Reading a minibinder's interface with a ribosomal RNA methyltransferase

The surface we are looking at is a patch of beta strands and neighboring loops, with hydrophobic side chains in the middle and charged ones around the rim. It belongs to ribosomal RNA small subunit methyltransferase I from Burkholderiales, possibly just one domain of it, and a 76-residue binder with three helices covers it.

Target sequence: MFAGFLPTKNAERLAAVQKLADQPRCTVLLEAPHRIIELAQALALLGERRVTLAREITKQFEDIASMPAHELAAWLQASPQRVKGEFAIVLHPVTVQQESGEAERVLKLLLAELPTRTAVKLAAEITGASRNTLYDRALELKRAAEEE

Starting binder: HNHGSYSKAEIEEQLEEFAEQEFYIRGYLLSKKDAKKFARLGLKAIQEYESGKISVKELLKIALKIRRMMRKAAKQ

The predicted pose of the binder on its target:
Amino acid sequence: MFAGFLPTKNAERLAAVQKLADQPRCTVLLEAPHRIIELAQALALLGERRVTLAREITKQFEDIASMPAHELAAWLQASPQRVKGEFAIVLHPVTVQQESGEAERVLKLLLAELPTRTAVKLAAEITGASRNTLYDRALELKRAAEEE
Amino acid sequence: HNHGSYSKAEIEEQLEEFAEQEFYIRGYLLSKKDAKKFARLGLKAIQEYESGKISVKELLKIALKIRRMMRKAAKQ
């Protein structure tokens, strides 16, 4: 989703962020330096959802930072240089581990006891998460365990 | 993996939603035609990121370029 600039009024901005919390897809936001702290405070509503922020000054890409959404305001306030420039923010797509901590928790428990197909089927039925999303996550967890 | 694709109907819906927003950039309103153009460029970049064709850094560079284009178009 390419959302661009969010509303400037606090209540409207929070309503827009709540709407973004309800959609799991990758989202791009834009912001000005004098508004970036207010945006980051509103984005704290997204909690653990991963964000990546970039800024530029005079067409020069200055830096990139990734963190949970609720940490962004404090990160920006830790240095006066961090609030300078023109901003773009990626809200990362909600993964199984971010979209529903319960879905991943349930999947992990079931994978310990059951074959992958059965664990994914039951996790999807219990939590309402997509089977395809949970299948992909289960394979990733198995691959990661094998690489340790 | 199916999570990175937008249907044609989903794309058009997002373009309409973006264009219904009023973007005042330095006191100038961005036209609905230009708003749709920039949203389409942004959605294309997001799809390339979600398919793994570009990195998050490349996506952010494109987003900042679109931001500059929006500012330029709004001054007209």

All structures and outcomes here are computed, with changes in binding reflecting how a structure prediction model rates each variant's interface. Each trial is compared with the working design, the best one so far. Mutated residues always belong to the binder.

Trial 1. We begin with Q14→R/L60→F. Q14, in helix 1, touches target M1, while L60, in helix 3, rests on the target's strands at T52, A54, I64 and A88 through V90. The variant ranks lower. R14 still meets M1 and F60 adds target L53, but binder V56 loses target T52 and V90. The larger ring probably crowds its neighbor off the sheet.

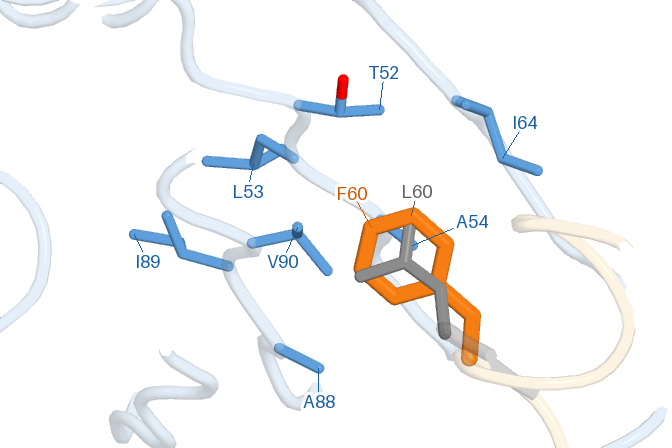
L60→F among target T52, A54, I64 and A88 through V90, with the old side chain gray, the new one orange and target residues blue. Here and below, any dashes link polar atoms that lie close in one sampled model; the text goes by what most predictions agree on, which may be fewer bonds.

Trial 2. Next is L64→F/I66→K, both in helix 3. L64 contacts target E56, F61, F87 and A88, and I66 contacts target F2. This pair is predicted to bind worse. F64 reaches more of the sheet and K66 stays against F2, but the pose shifts and binder Y6 loses its hydrogen bond to the target M1 backbone. Extra bulk, or a charge beside an aromatic ring, may be responsible.

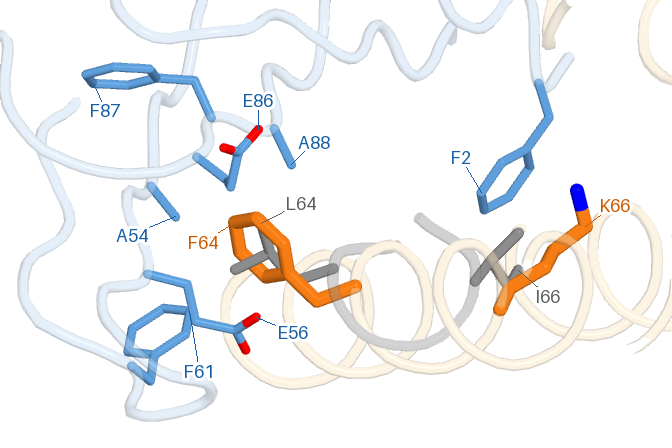
L64→F/I66→K with target F2, A54, E56, F61 and E86 through A88.

Trial 3. In E50→T/K61→V, E50 of helix 2 lies against target C26, and K61 of helix 3 against target F61. The prediction hardly moves. T50 only grazes C26, while V61 keeps the contact with F61, so neither long, charged side chain seems essential.

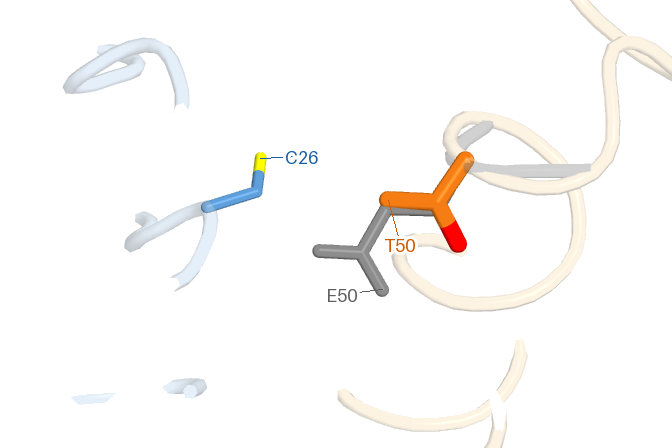
E50→T near target C26, with the old binder overlaid on the new pose.

Trial 4. Now take H1→Q/A39→S/K61→R. H1, at the N-terminus, has no lasting contact, A39 in helix 2 brushes target F2, and K61 leans on target F61. The variant ranks about level. Q1 and S39 add nothing, and R61 forms a salt bridge with target E62. Binder contacts with target F61 and I64 are lost, perhaps cancelling that gain.

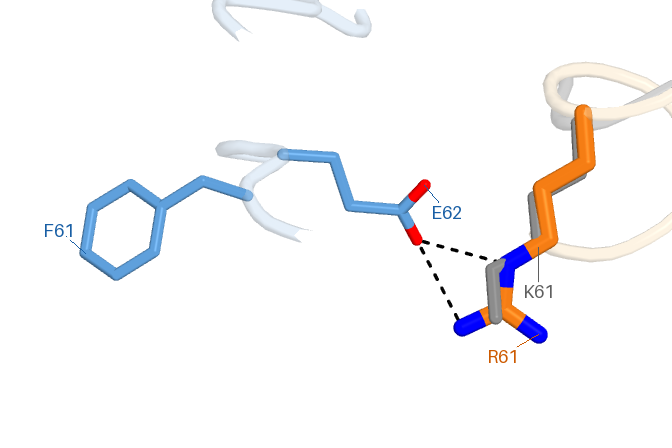
K61→R beside target F61 and E62.

Trial 5. Here we have H3→Q/E10→L/E50→M. H3, in the opening loop, and E10, in helix 1, skim target R25, while E50 touches target C26. The calculation shows no real preference. Q3 loses its touch, L10 still skims R25, and M50 extends to target P93. These edge contacts apparently count for little.

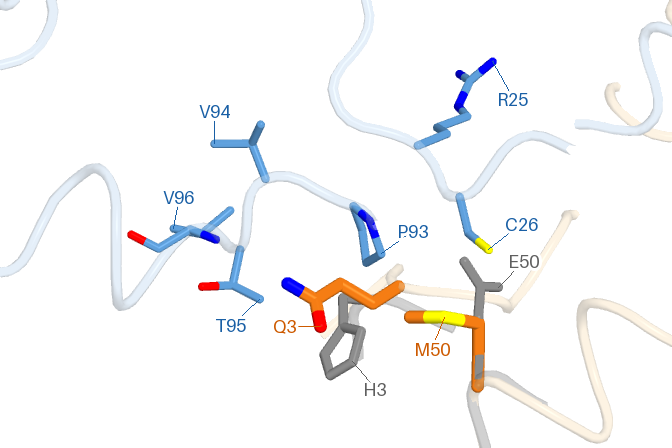
E50→M/H3→Q with target R25, C26 and P93 through V96.

Trial 6. Consider Q21→R/R67→Q. Q21, in the loop after helix 1, lightly touches target A3 and F5. R67, in helix 3, contacts target F5 and L30, hydrogen-bonds to the E31 backbone and pairs with E86. The variant comes out ahead in the prediction and becomes the working design. R21 hydrogen-bonds to the backbone of target A3 and F5. Q67 keeps F5 and L30 and bonds to the F87 backbone, while binder R71 moves against target E86. Backbone hydrogen bonds need precise geometry and plausibly fix the binder in place, though we cannot divide the credit between the mutations.

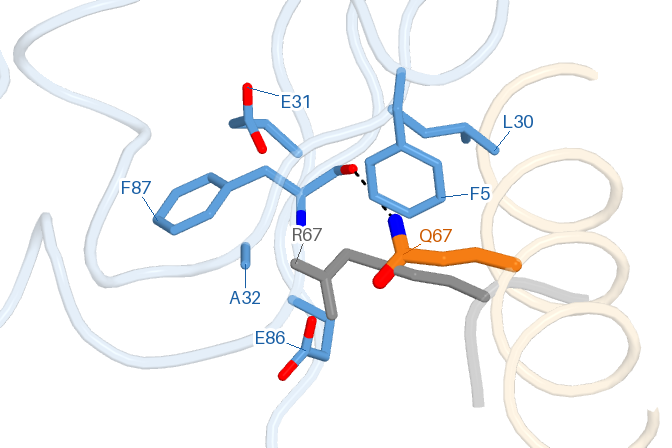
R67→Q among target F5, L30, E31, E86 and F87.

Trial 7. On that new background comes Q14→E/R26→E/A39→G. Q14 and A39 just reach target M1 and F2 respectively, and the loop residue R26 forms a salt bridge with target E86. Predicted binding is essentially unchanged. E14 touches M1, bonds to the F2 backbone and pairs with target R25, E26 loses its partner, and G39 still grazes F2. Gains and losses may balance.

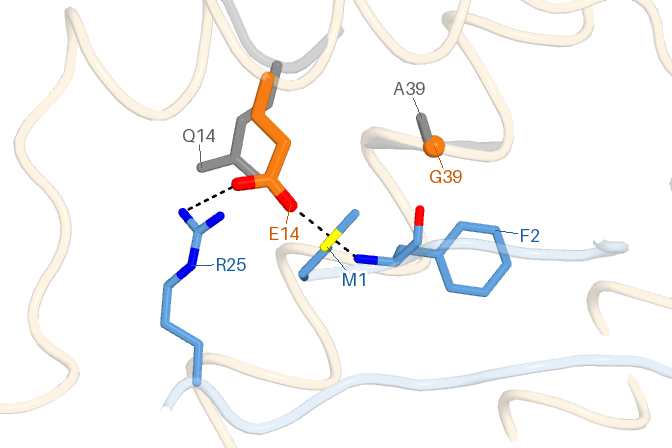
Q14→E/A39→G near target M1, F2 and R25.

Trial 8. We turn to Y28→K/A63→F/Q67→L. Y28 is a loop residue with no stable contact, A63 in helix 3 brushes target V28, L30 and A88, and Q67 bonds to the target F87 backbone. The calculation disfavors this set. K28 makes no contact, F63 presses against target F2, V28 and L30, and L67 cannot make the hydrogen bond. Binder F18, L43 and I46 also lose contacts, suggesting that the ring wedges the surfaces apart.

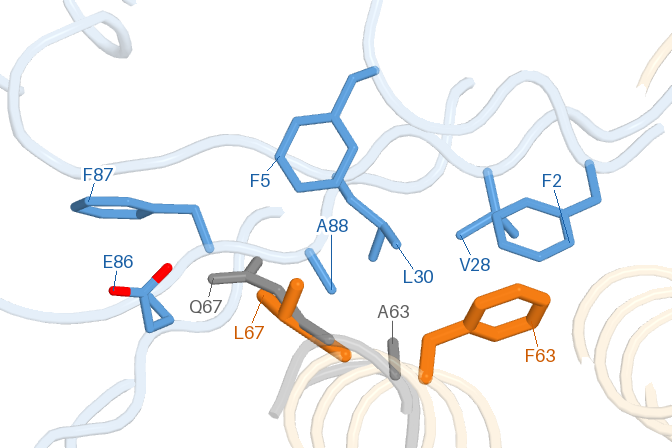
Q67→L/A63→F with target F2, F5, V28, L30 and E86 through A88.

Trial 9. With Y6→Q/I46→F/E50→Q, we change Y6, in the opening loop against target R25, and I46, in helix 2 against target M1, F2, C26 and V28. E50 currently touches C26 and pairs with R25. The variant falls far behind in the prediction. Q6 scarcely reaches R25, Q50 lets go, F46 loses F2, and binder L43 loses both M1 and F2. The likely cause is a disrupted hydrophobic cluster around the target's N-terminus.

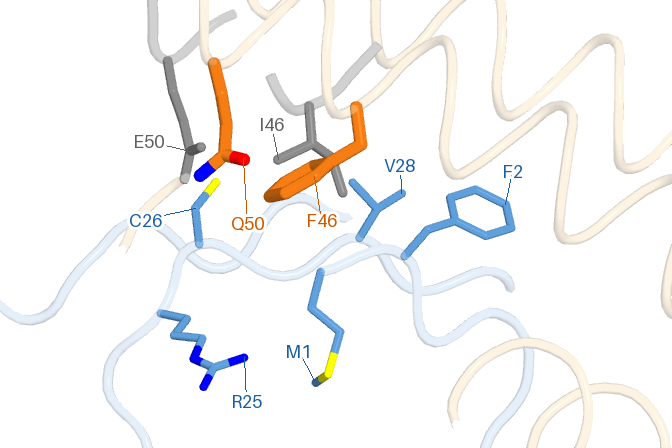
I46→F/E50→Q with target M1, F2, R25, C26 and V28.

Trial 10. In K61→R/R68→E, K61 lies on target F61, and R68, in helix 3, touches target K59 and pairs with E56. The ranking stays about the same. R61 again finds target E62, and E68 makes a salt bridge with K59. This rim offers both charges, which may be why a reversal is tolerated.

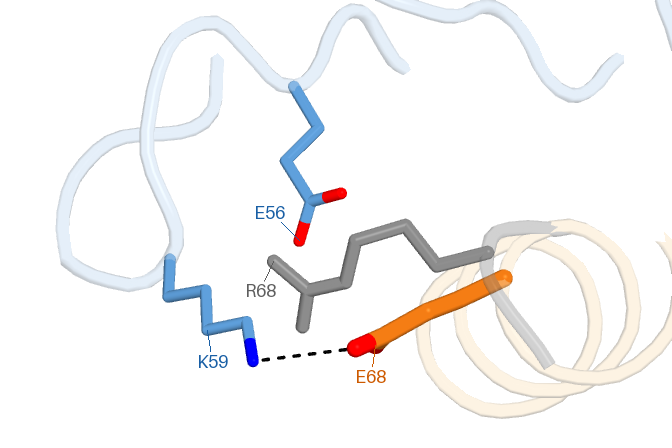
R68→E beside target E56 and K59.

Trial 11. Next, R21→K/L64→R alters the arginine bonded to the target A3 and F5 backbone and the leucine seated on target A54, E56, F61, F87 and A88. These mutations are expected to reduce affinity. K21 loses the hydrogen bonds, and R64 pairs with E56 but gives up A54, F61 and F87. Lysine probably cannot replace arginine's broad hydrogen-bonding head, and a salt bridge may not repay lost hydrophobic packing.

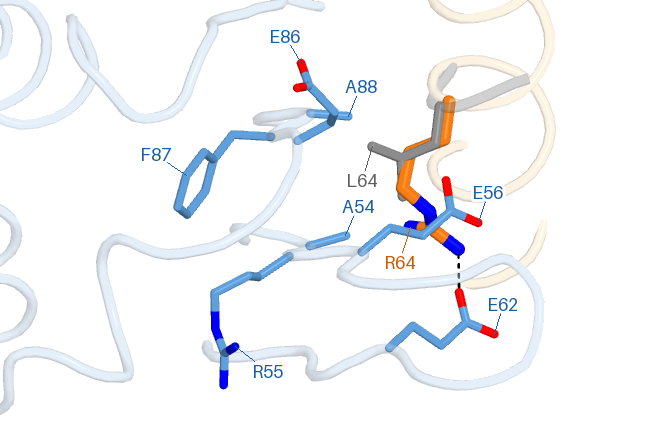
L64→R with target A54 through E56, E62 and E86 through A88.

Trial 12. Now for Y49→F/K61→R. Y49, in helix 2, touches target C26 and hydrogen-bonds to H92, while K61 touches target F61. The prediction is close to a tie. F49 keeps C26 without the hydrogen bond, and R61 once more trades F61 for E62. The tyrosine hydroxyl looks dispensable.

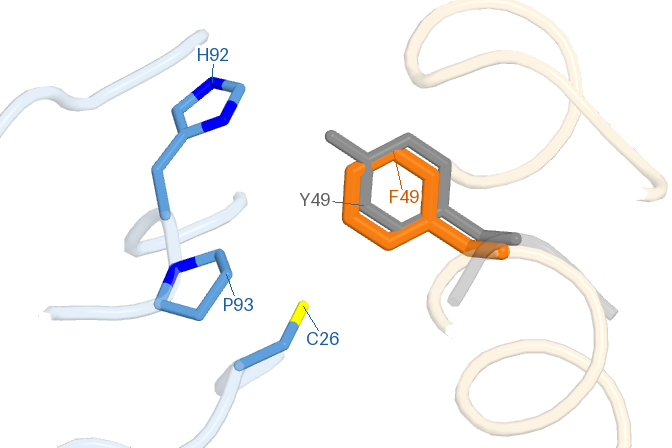
Y49→F near target C26, H92 and P93.

Trial 13. The mutations here are G4→S/Q14→L/K75→A. G4, in the opening loop, grazes target R25, Q14 grazes target M1, and K75, at the end of helix 3, has no regular partner. The variant is predicted to bind better, and we carry all its mutations forward. S4 still only grazes R25, and neither L14 nor A75 holds a contact, so the contacts do not explain the gain. Leucine and alanine suit helices and might steady the binder itself.

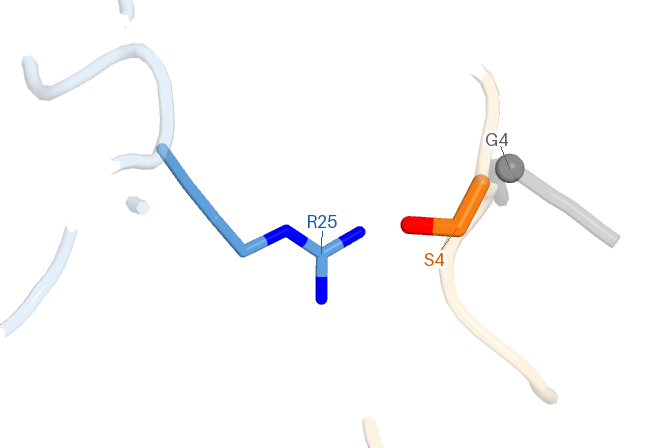
G4→S near target R25.

Trial 14. Back in helix 3, we have L59→I/L64→F/R68→Y. L59 touches target V28 and V90, L64 sits between target A54, F61 and F87, and R68 pairs with target E56. This combination ranks lower. I59 loses V90, Y68 touches target K59 without a salt bridge, and F64 adds target E86 while binder R71 loses it. As in trial 2, the ring may fit less well despite reaching further.

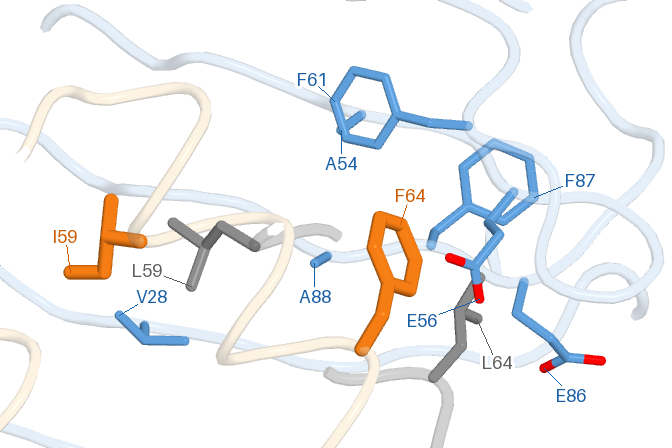
L64→F/L59→I with target V28, A54, E56, F61 and E86 through A88.

Trial 15. Take S5→L/F18→D/Q67→M. S5, in the opening loop, skims target R25, F18 in helix 1 covers target F2 and A3, and Q67 bonds to the target F87 backbone. The calculation strongly disfavors the result. L5 and D18 make no lasting contact, and M67 touches target F5, L30 and E86 without that bond. The pose shifts, and binder Y6 and R21 lose their backbone hydrogen bonds. Putting a charge where a ring covered hydrophobic surface is a likely culprit.

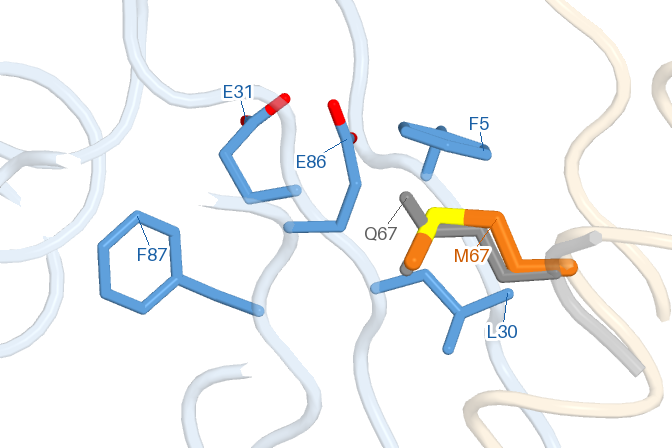
Q67→M among target F5, L30, E31, E86 and F87.

Trial 16. In L14→E/A39→G, L14 has no persistent contact and A39 brushes target F2. The pair comes out behind in the prediction. Yet E14 touches target M1 and bonds to the F2 backbone, and G39 still brushes F2, so contacts offer no explanation. The same residues featured in the level result of trial 7, where position 14 began as glutamine, hinting that leucine is useful there.

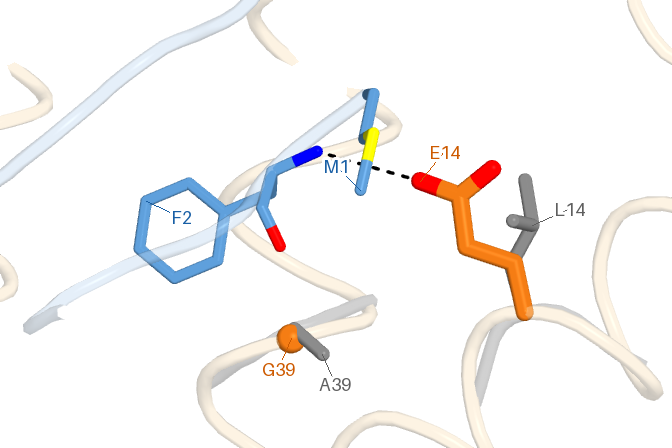
L14→E/A39→G near target M1 and F2.

Trial 17. For E50→I/R71→H, E50 touches target C26, and R71, in helix 3, forms a salt bridge with target E86. This variant is predicted to bind worse. I50 keeps C26, but H71 hardly reaches target F5 or E86. Since position 50 tolerated threonine and methionine, the lost salt bridge is the likelier cause.

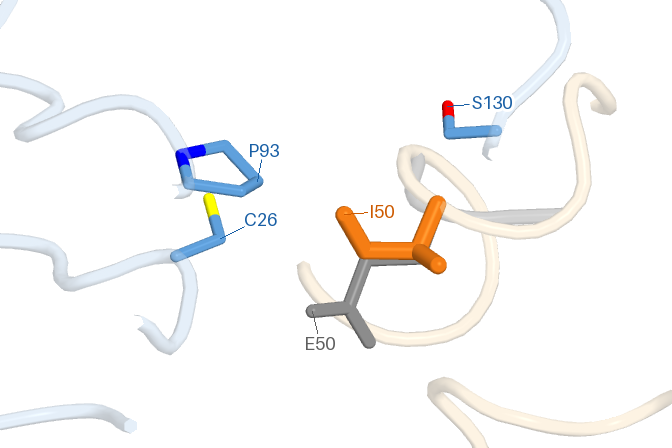
E50→I with target C26, P93 and S130, the old binder overlaid on the new pose.

Trial 18. Here is I46→V/Y49→K/Q67→R. I46 lies against target M1, F2, C26 and V28, Y49 against C26, and Q67 against F5, L30 and the F87 backbone. The variant ranks far lower. The model cannot place it reliably, so we have no new contacts to read. Arginine at 67 was accommodated in the starting design, which casts suspicion on the weakened hydrophobic face of helix 2.

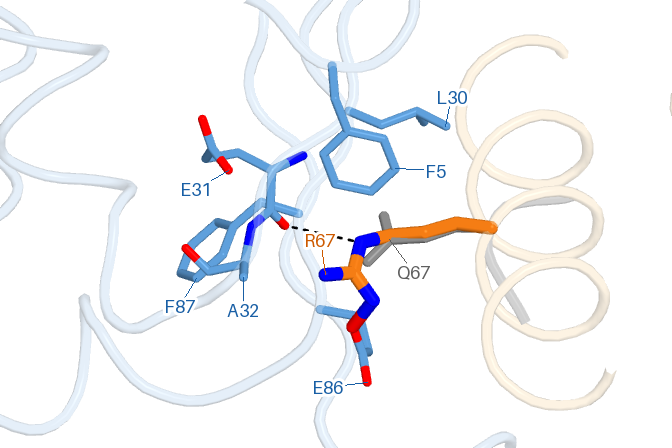
Q67→R with target F5, L30, E31, E86 and F87.

The best design overall is the one from trial 13, carrying G4→S/Q14→L/Q21→R/R67→Q/K75→A. It ranks higher than the start, and its interface is predicted with confidence.

Final binder: HNHSSYSKAEIEELLEEFAEREFYIRGYLLSKKDAKKFARLGLKAIQEYESGKISVKELLKIALKIQRMMRKAAAQ

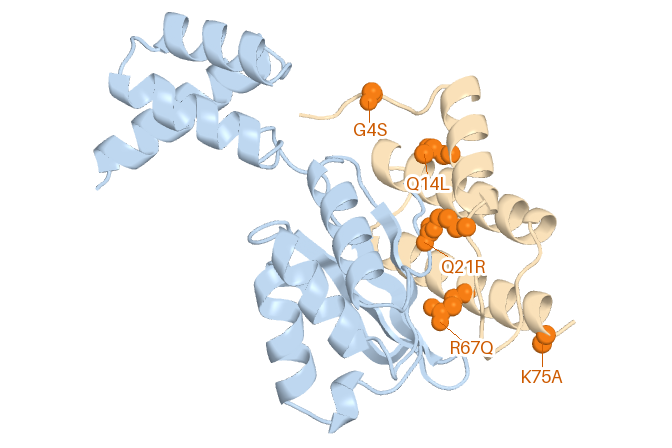
The final complex, with the target pale blue, the binder pale orange and side chains that differ from the start as orange spheres.

So what does this target want? Remembering that every trial combines mutations, the predictions favor a close-fitting hydrophobic center: binder L59, L60 and L64 on the strands, a small residue at 63, and F18, L43 and I46 around target M1 and F2. They also favor polar side chains that reach the target's backbone, R21 at A3 and F5 and Q67 at F87, along with R71 paired with target E86. Leucine at 14 may help indirectly, while binder positions 50, 61 and 68 allow some variety.

The changes to avoid, by these predictions, are phenylalanine at binder positions 46, 60, 63 or 64, and charges in place of F18, Y49, L64 or I66. An added contact seems worth having only when the surrounding ones stay in place.